The target was an HTH asnC-type domain-containing protein from the Bacteroidota/Chlorobiota group.

Target sequence: MKPLDEIDRKLLNVLQSNSRITIRELSEKLHLSTTPIHERIKKLEKNGFIKQYITLVDPKLFGKRLIAYVSVSLNKHTKEAIEEFEKEMDKMDEVMECYYISGNIDFLLKVYCTDMDDFHNFVTTKFSTIGNISQFVSSFVMTEVKVKHQFKL

Starting minibinder sequence: GPRIVEQIDLYWYDREKGRDVIVAKVVADERGGVTIEFNLSAIRKMTGRDRREFLVALREAYNEMNRVLRRVRAAQ

All structures and outcomes described here were computed, and none was measured in an experiment.

In the first trial, the replacement L55→V in the binder's second helix was predicted to weaken binding. Leucine had rested against target D117 and H120, its backbone hydrogen-bonded to H120. The variant could not be placed reliably on the target, but the shorter, β-branched valine may have lacked the reach or suited the helix less well. The starting design remained the parent, the best design so far.

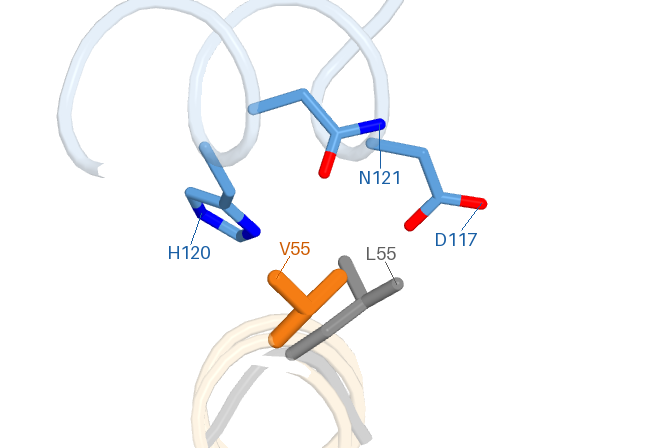
L55→V beside target D117, H120 and N121, with the old side chain in gray, the new one in orange and target residues in blue. Throughout, dashed lines are the polar contacts of just the one model drawn; the text goes by what most predictions agree on, which may be fewer bonds.

Predicted binding was also weaker with I43→H, in the first helix. Isoleucine had lain against target T124, where a polar ring was perhaps a poorer fit. The modelled complex was too uncertain to show the new contacts.

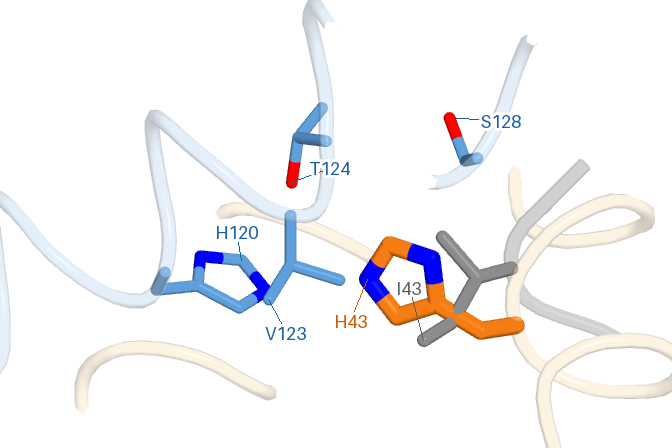
I43→H with target H120, V123, T124 and S128.

F38→R, in the third strand, was predicted to impair binding severely. Phenylalanine had nestled among target F119, V123 and F136 while its backbone paired with F136. No dependable arrangement emerged for arginine, whose charge would probably be costly to bury among these nonpolar side chains.

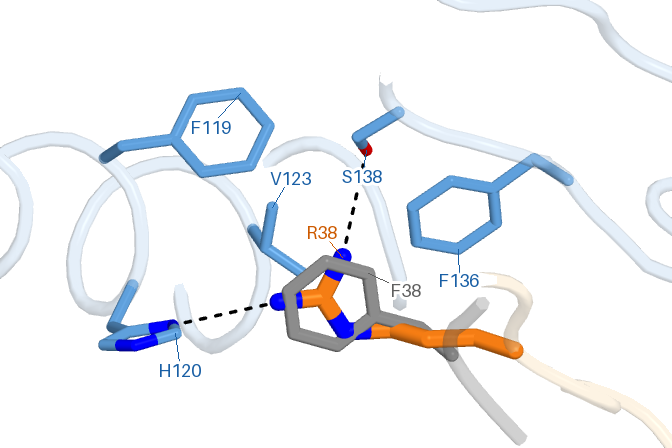
F38→R among target F119, V123 and F136.

I43→T came out far behind in the prediction. Threonine retains the branching of isoleucine but is smaller and more polar, so it presumably offered target T124 less nonpolar surface. Its position in the complex could not be established.

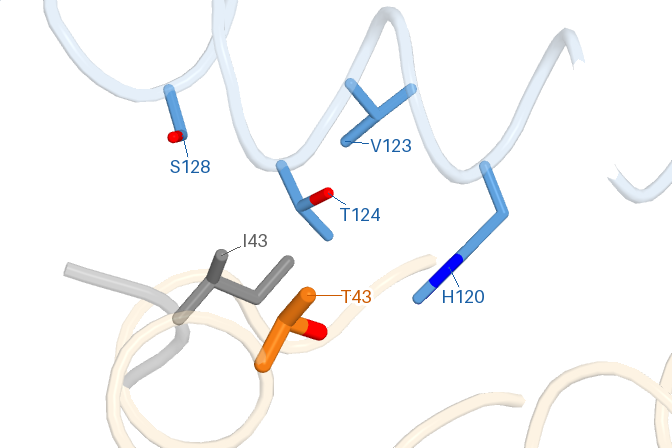
I43→T near target V123, T124 and S128.

The pair R31→H + R44→I was predicted to weaken binding. Binder R31, in a loop, had only grazed target M142, whereas R44, in the first helix, had touched target S128 and hydrogen-bonded to the backbone of S128 and I130. An isoleucine side chain cannot make such bonds, although without a reliable structure or separate replacements the cause remained open.

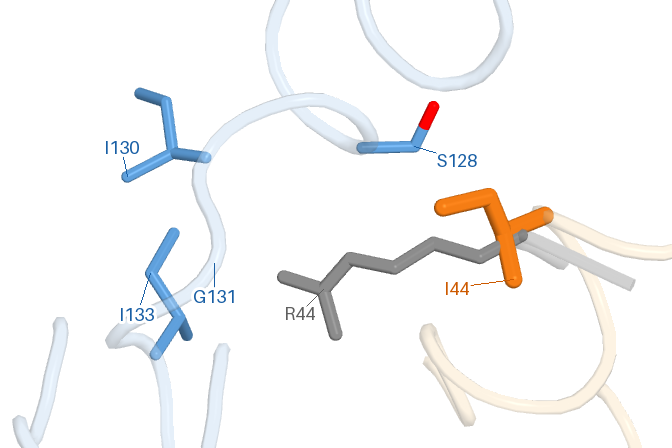
R44→I with target S128, I130, G131 and I133.

With R31→P + R44→E, predicted binding was again weaker, and the binder's placement was uncertain. Glutamate cannot donate hydrogen bonds to backbone carbonyls as arginine can, which may have cost the links to target S128 and I130. Proline could also have altered the binder's loop.

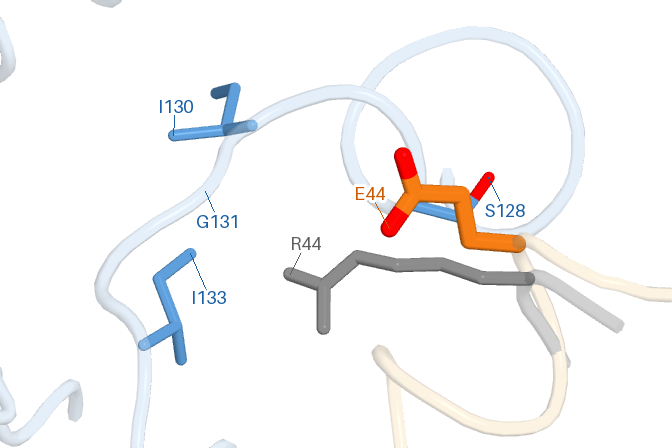
R44→E beside target S128, I130, G131 and I133.

I36→S + R44→L came out behind in the prediction. Binder I36, in the third strand, had covered target M116 and F140 and paired its backbone with S138. The new contacts were unresolved, but serine would supply less nonpolar surface and leucine would lack arginine's hydrogen bonds. Either loss could have mattered.

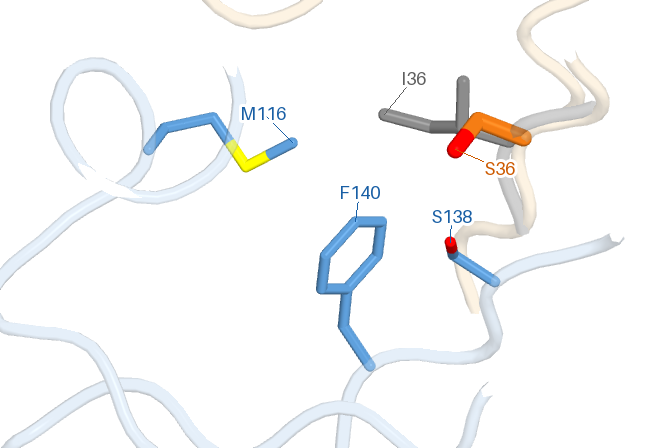
I36→S with target M116, S138 and F140.

R51→K + L55→K, both in the second helix, was predicted to strengthen binding greatly. K51 preserved arginine's contacts with target H120 and T124, including a hydrogen bond to the T124 backbone. K55 kept leucine's contacts with target D117 and H120 and added a hydrogen bond to N121, while binder R59 settled against D117. Unlike valine, lysine at position 55 offered a long aliphatic stem with a polar tip, a plausible advantage, though neither replacement was tested alone. This variant became the parent.

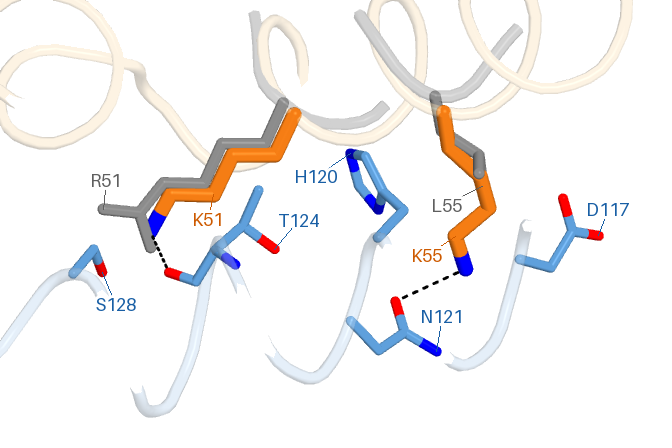
R51→K + L55→K with target D117, H120, N121 and T124.

G32→M + L40→Y left predicted binding about the same. Binder L40, in the first helix, had contacted target S128, I133 and F136. Tyrosine also reached F127 and I130 and hydrogen-bonded to the backbone of F127, S128 and I130. In the third strand, however, position 32 lost its faint contact with target M142, and binder V34 lost its backbone bond to F140. Gains and losses may have cancelled, and the parent was retained.

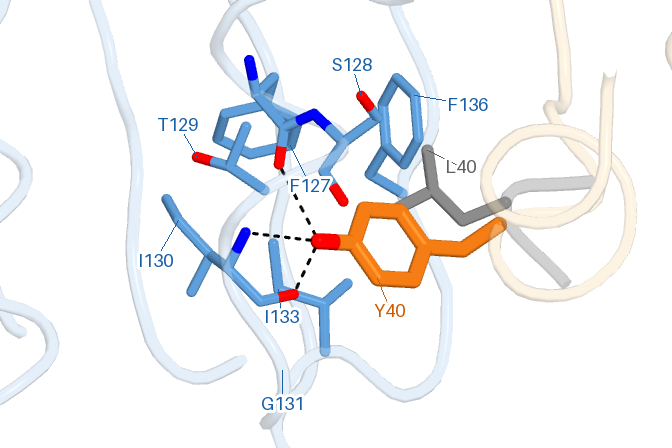
L40→Y among target F127, S128, I130, I133 and F136.

Predicted binding was much weaker after I43→Y. Tyrosine lay against target S128 instead of T124. Binder L40 and S41 gained backbone bonds to target S134, but binder F38 lost contact with F119, R44 no longer rested on S128, and K51 lost its bond to H120. The bulky ring seemed to have disturbed the surrounding fit.

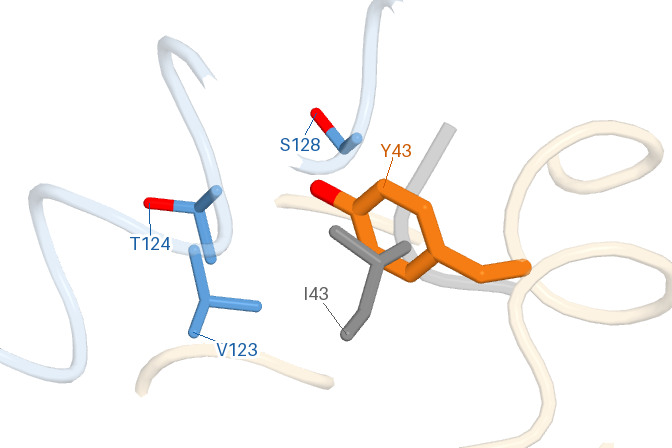
I43→Y beside target V123, T124 and S128.

R31→V + R59→N was predicted to impair binding. Binder R59, in the second helix, had formed a salt bridge with target D117. Asparagine hydrogen-bonded to D117 and touched M116, but carried no charge. Losing the ion pair was a likely cause, although V31 also gave up the loop's marginal contact with target M142, which binder R73 now met.

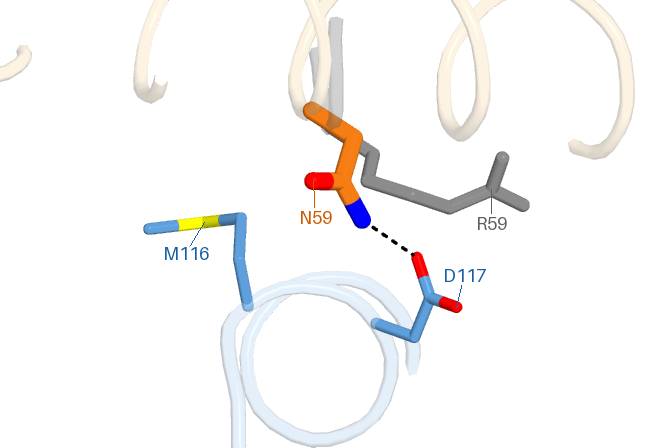
R59→N with target M116 and D117.

Y62→F, in the second helix, made no appreciable difference to predicted binding. Both rings sat against target L66, M116 and F140, suggesting that the hydroxyl contributed little on this nonpolar patch. Binder R44 ceased to lean on target S128, and the parent kept tyrosine.

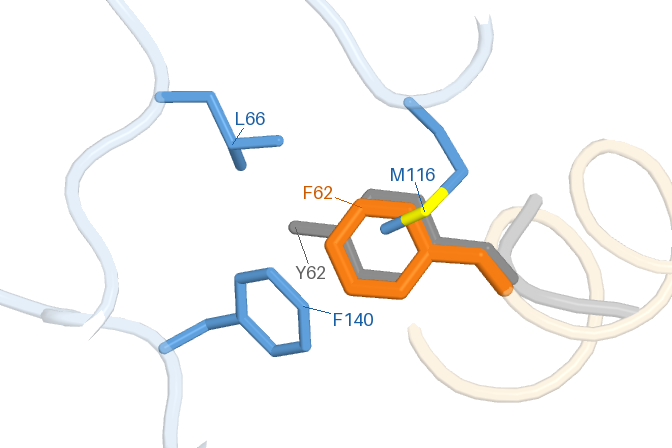
Y62→F against target L66, M116 and F140.

S41→D, in the first helix, was predicted to improve binding. Serine had made no lasting target contact, whereas aspartate lay against target S134 and hydrogen-bonded to it, both backbone to backbone and through a side chain. Binder L40 also gained a backbone bond to S134 and contact with F127, and R44 reached target G131, although F38 lost contact with V123. Firmer anchoring at S134 probably explained the gain, and D41 was carried forward.

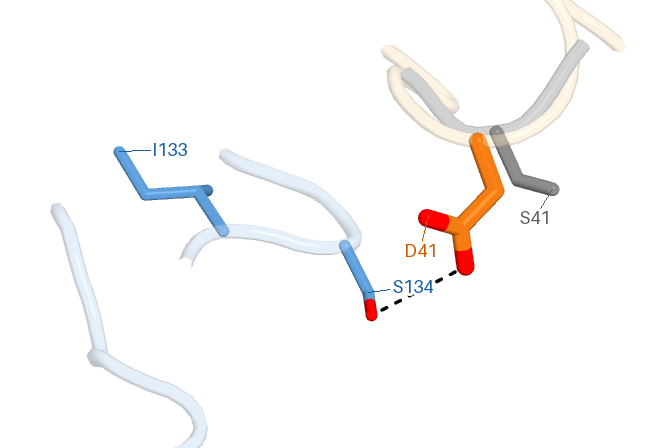
S41→D beside target I133 and S134.

N66→L, in the binder's second helix, came out ahead in the prediction. Asparagine had no persistent contact with the target, and leucine only brushed target M142, but binder V34 now rested against that methionine. Leucine may have helped form a small hydrophobic cluster there. The replacement joined the parent.

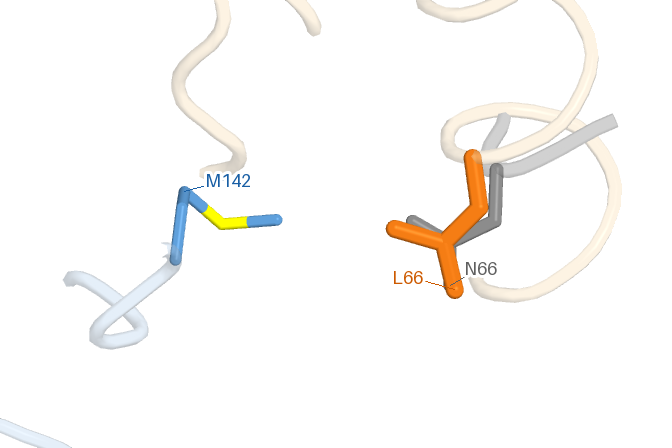
Binder N66→L near target M142.

Predicted binding was essentially unchanged by V34→I, in the third strand. Both residues paired their backbone with target F140 and touched M142, so the extra carbon appeared to add nothing. Valine stayed.

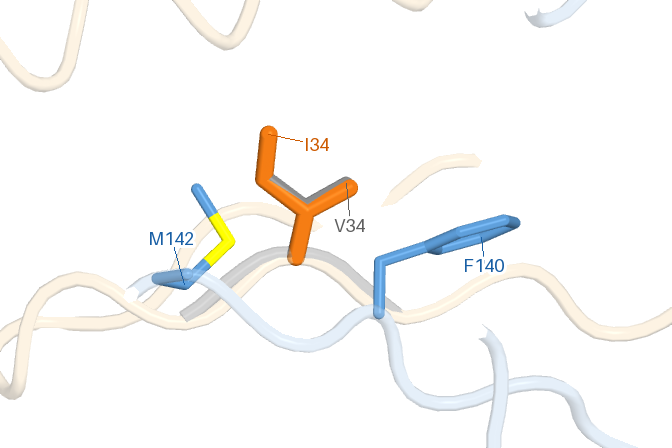
V34→I with target F140 and M142.

Y62→F, tried again on the parent now carrying D41 and L66, came out about level in the prediction. The ring still met target L66, M116 and F140, and the replacement was not adopted.

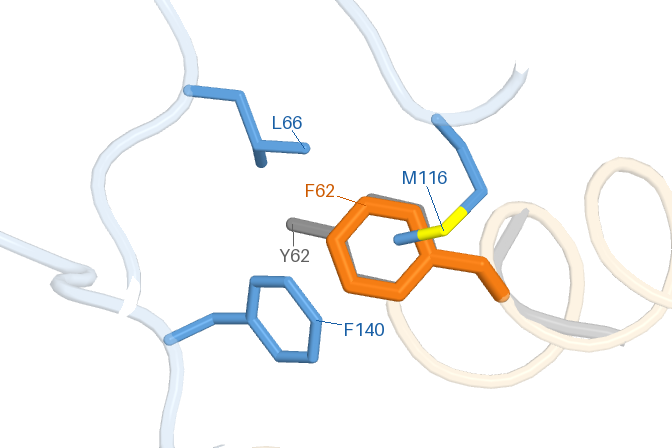
Y62→F among target L66, M116 and F140.

F38→L + L40→V was predicted to weaken binding. L38 maintained the contacts with target F119 and F136 and added V123. V40 still touched target I133 and F136 but lost F127, S128 and the backbone bond to S134, and binder D41 let go of S134 entirely. These losses suggested that valine was too short, though the trial did not separate the two replacements. Neither was kept.

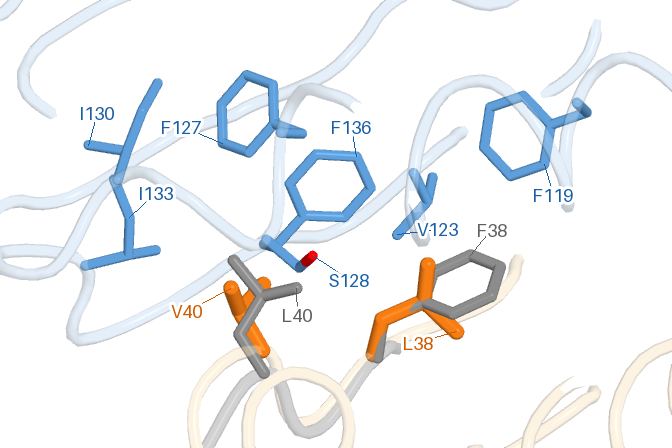
F38→L + L40→V with target F119, V123, F127, S128, I133 and F136.

With K51→H, predicted binding was weaker. Histidine kept the bond from its backbone to target H120 and still touched T124, but no longer hydrogen-bonded to the T124 backbone. Binder F54 also lost contact with T124, and K55 lost its bond to H120. Histidine probably lacked the reach shared by lysine and arginine, and the parent stood.

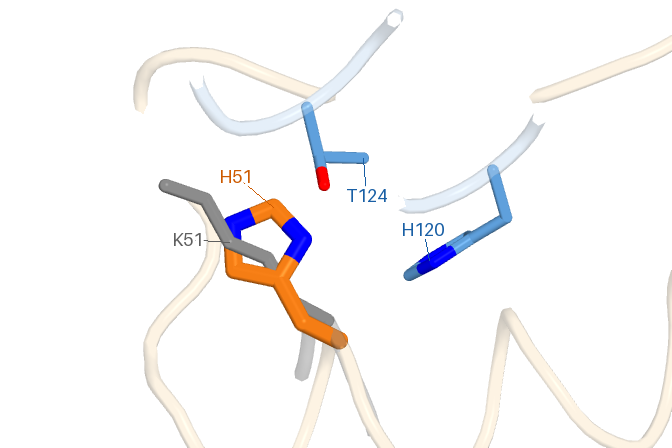
K51→H beside target H120 and T124.

The best design of the series carried R51→K + L55→K + S41→D + N66→L. Its interface was modelled with confidence, and its predicted binding was much stronger than that of the starting design.

Final sequence: GPRIVEQIDLYWYDREKGRDVIVAKVVADERGGVTIEFNLDAIRKMTGRDKREFKVALREAYNEMLRVLRRVRAAQ

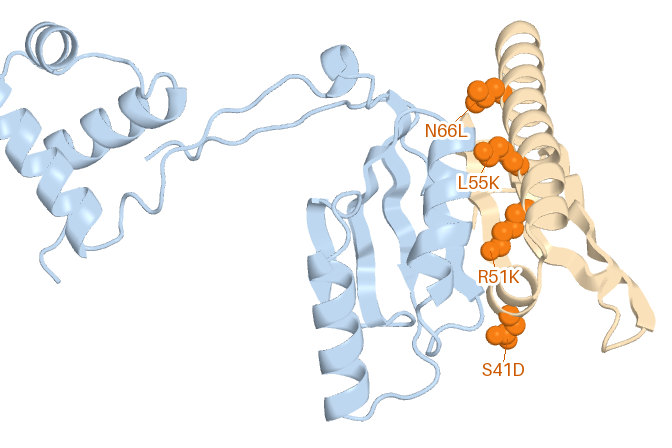
The final complex, with the target in pale blue, the binder in pale orange and side chains that differ from the start as orange spheres.

Against this target, the predictions favored a binder strand whose positions 34, 36 and 38 paired with the backbone of target F140, S138 and F136. Nonpolar side chains suited that strand and its surroundings: valine or isoleucine at 34, isoleucine at 36, phenylalanine at 38, tyrosine or phenylalanine at 62, and leucine at 66. In the first helix, they favored at least leucine's reach at 40, aspartate at 41 facing target S134, isoleucine at 43 against T124, and arginine at 44 bonding to the backbone around S128. In the second helix, they favored long, positively charged side chains: lysines at 51 and 55 near target H120, and arginine at 59 opposite D117.

The predictions disfavored arginine at binder position 38, histidine, threonine or tyrosine at 43, histidine at 51 and valine at 55. Shrinking binder I36 or L40, or giving up R44 or R59, also appeared unfavorable, though that evidence came only from paired replacements.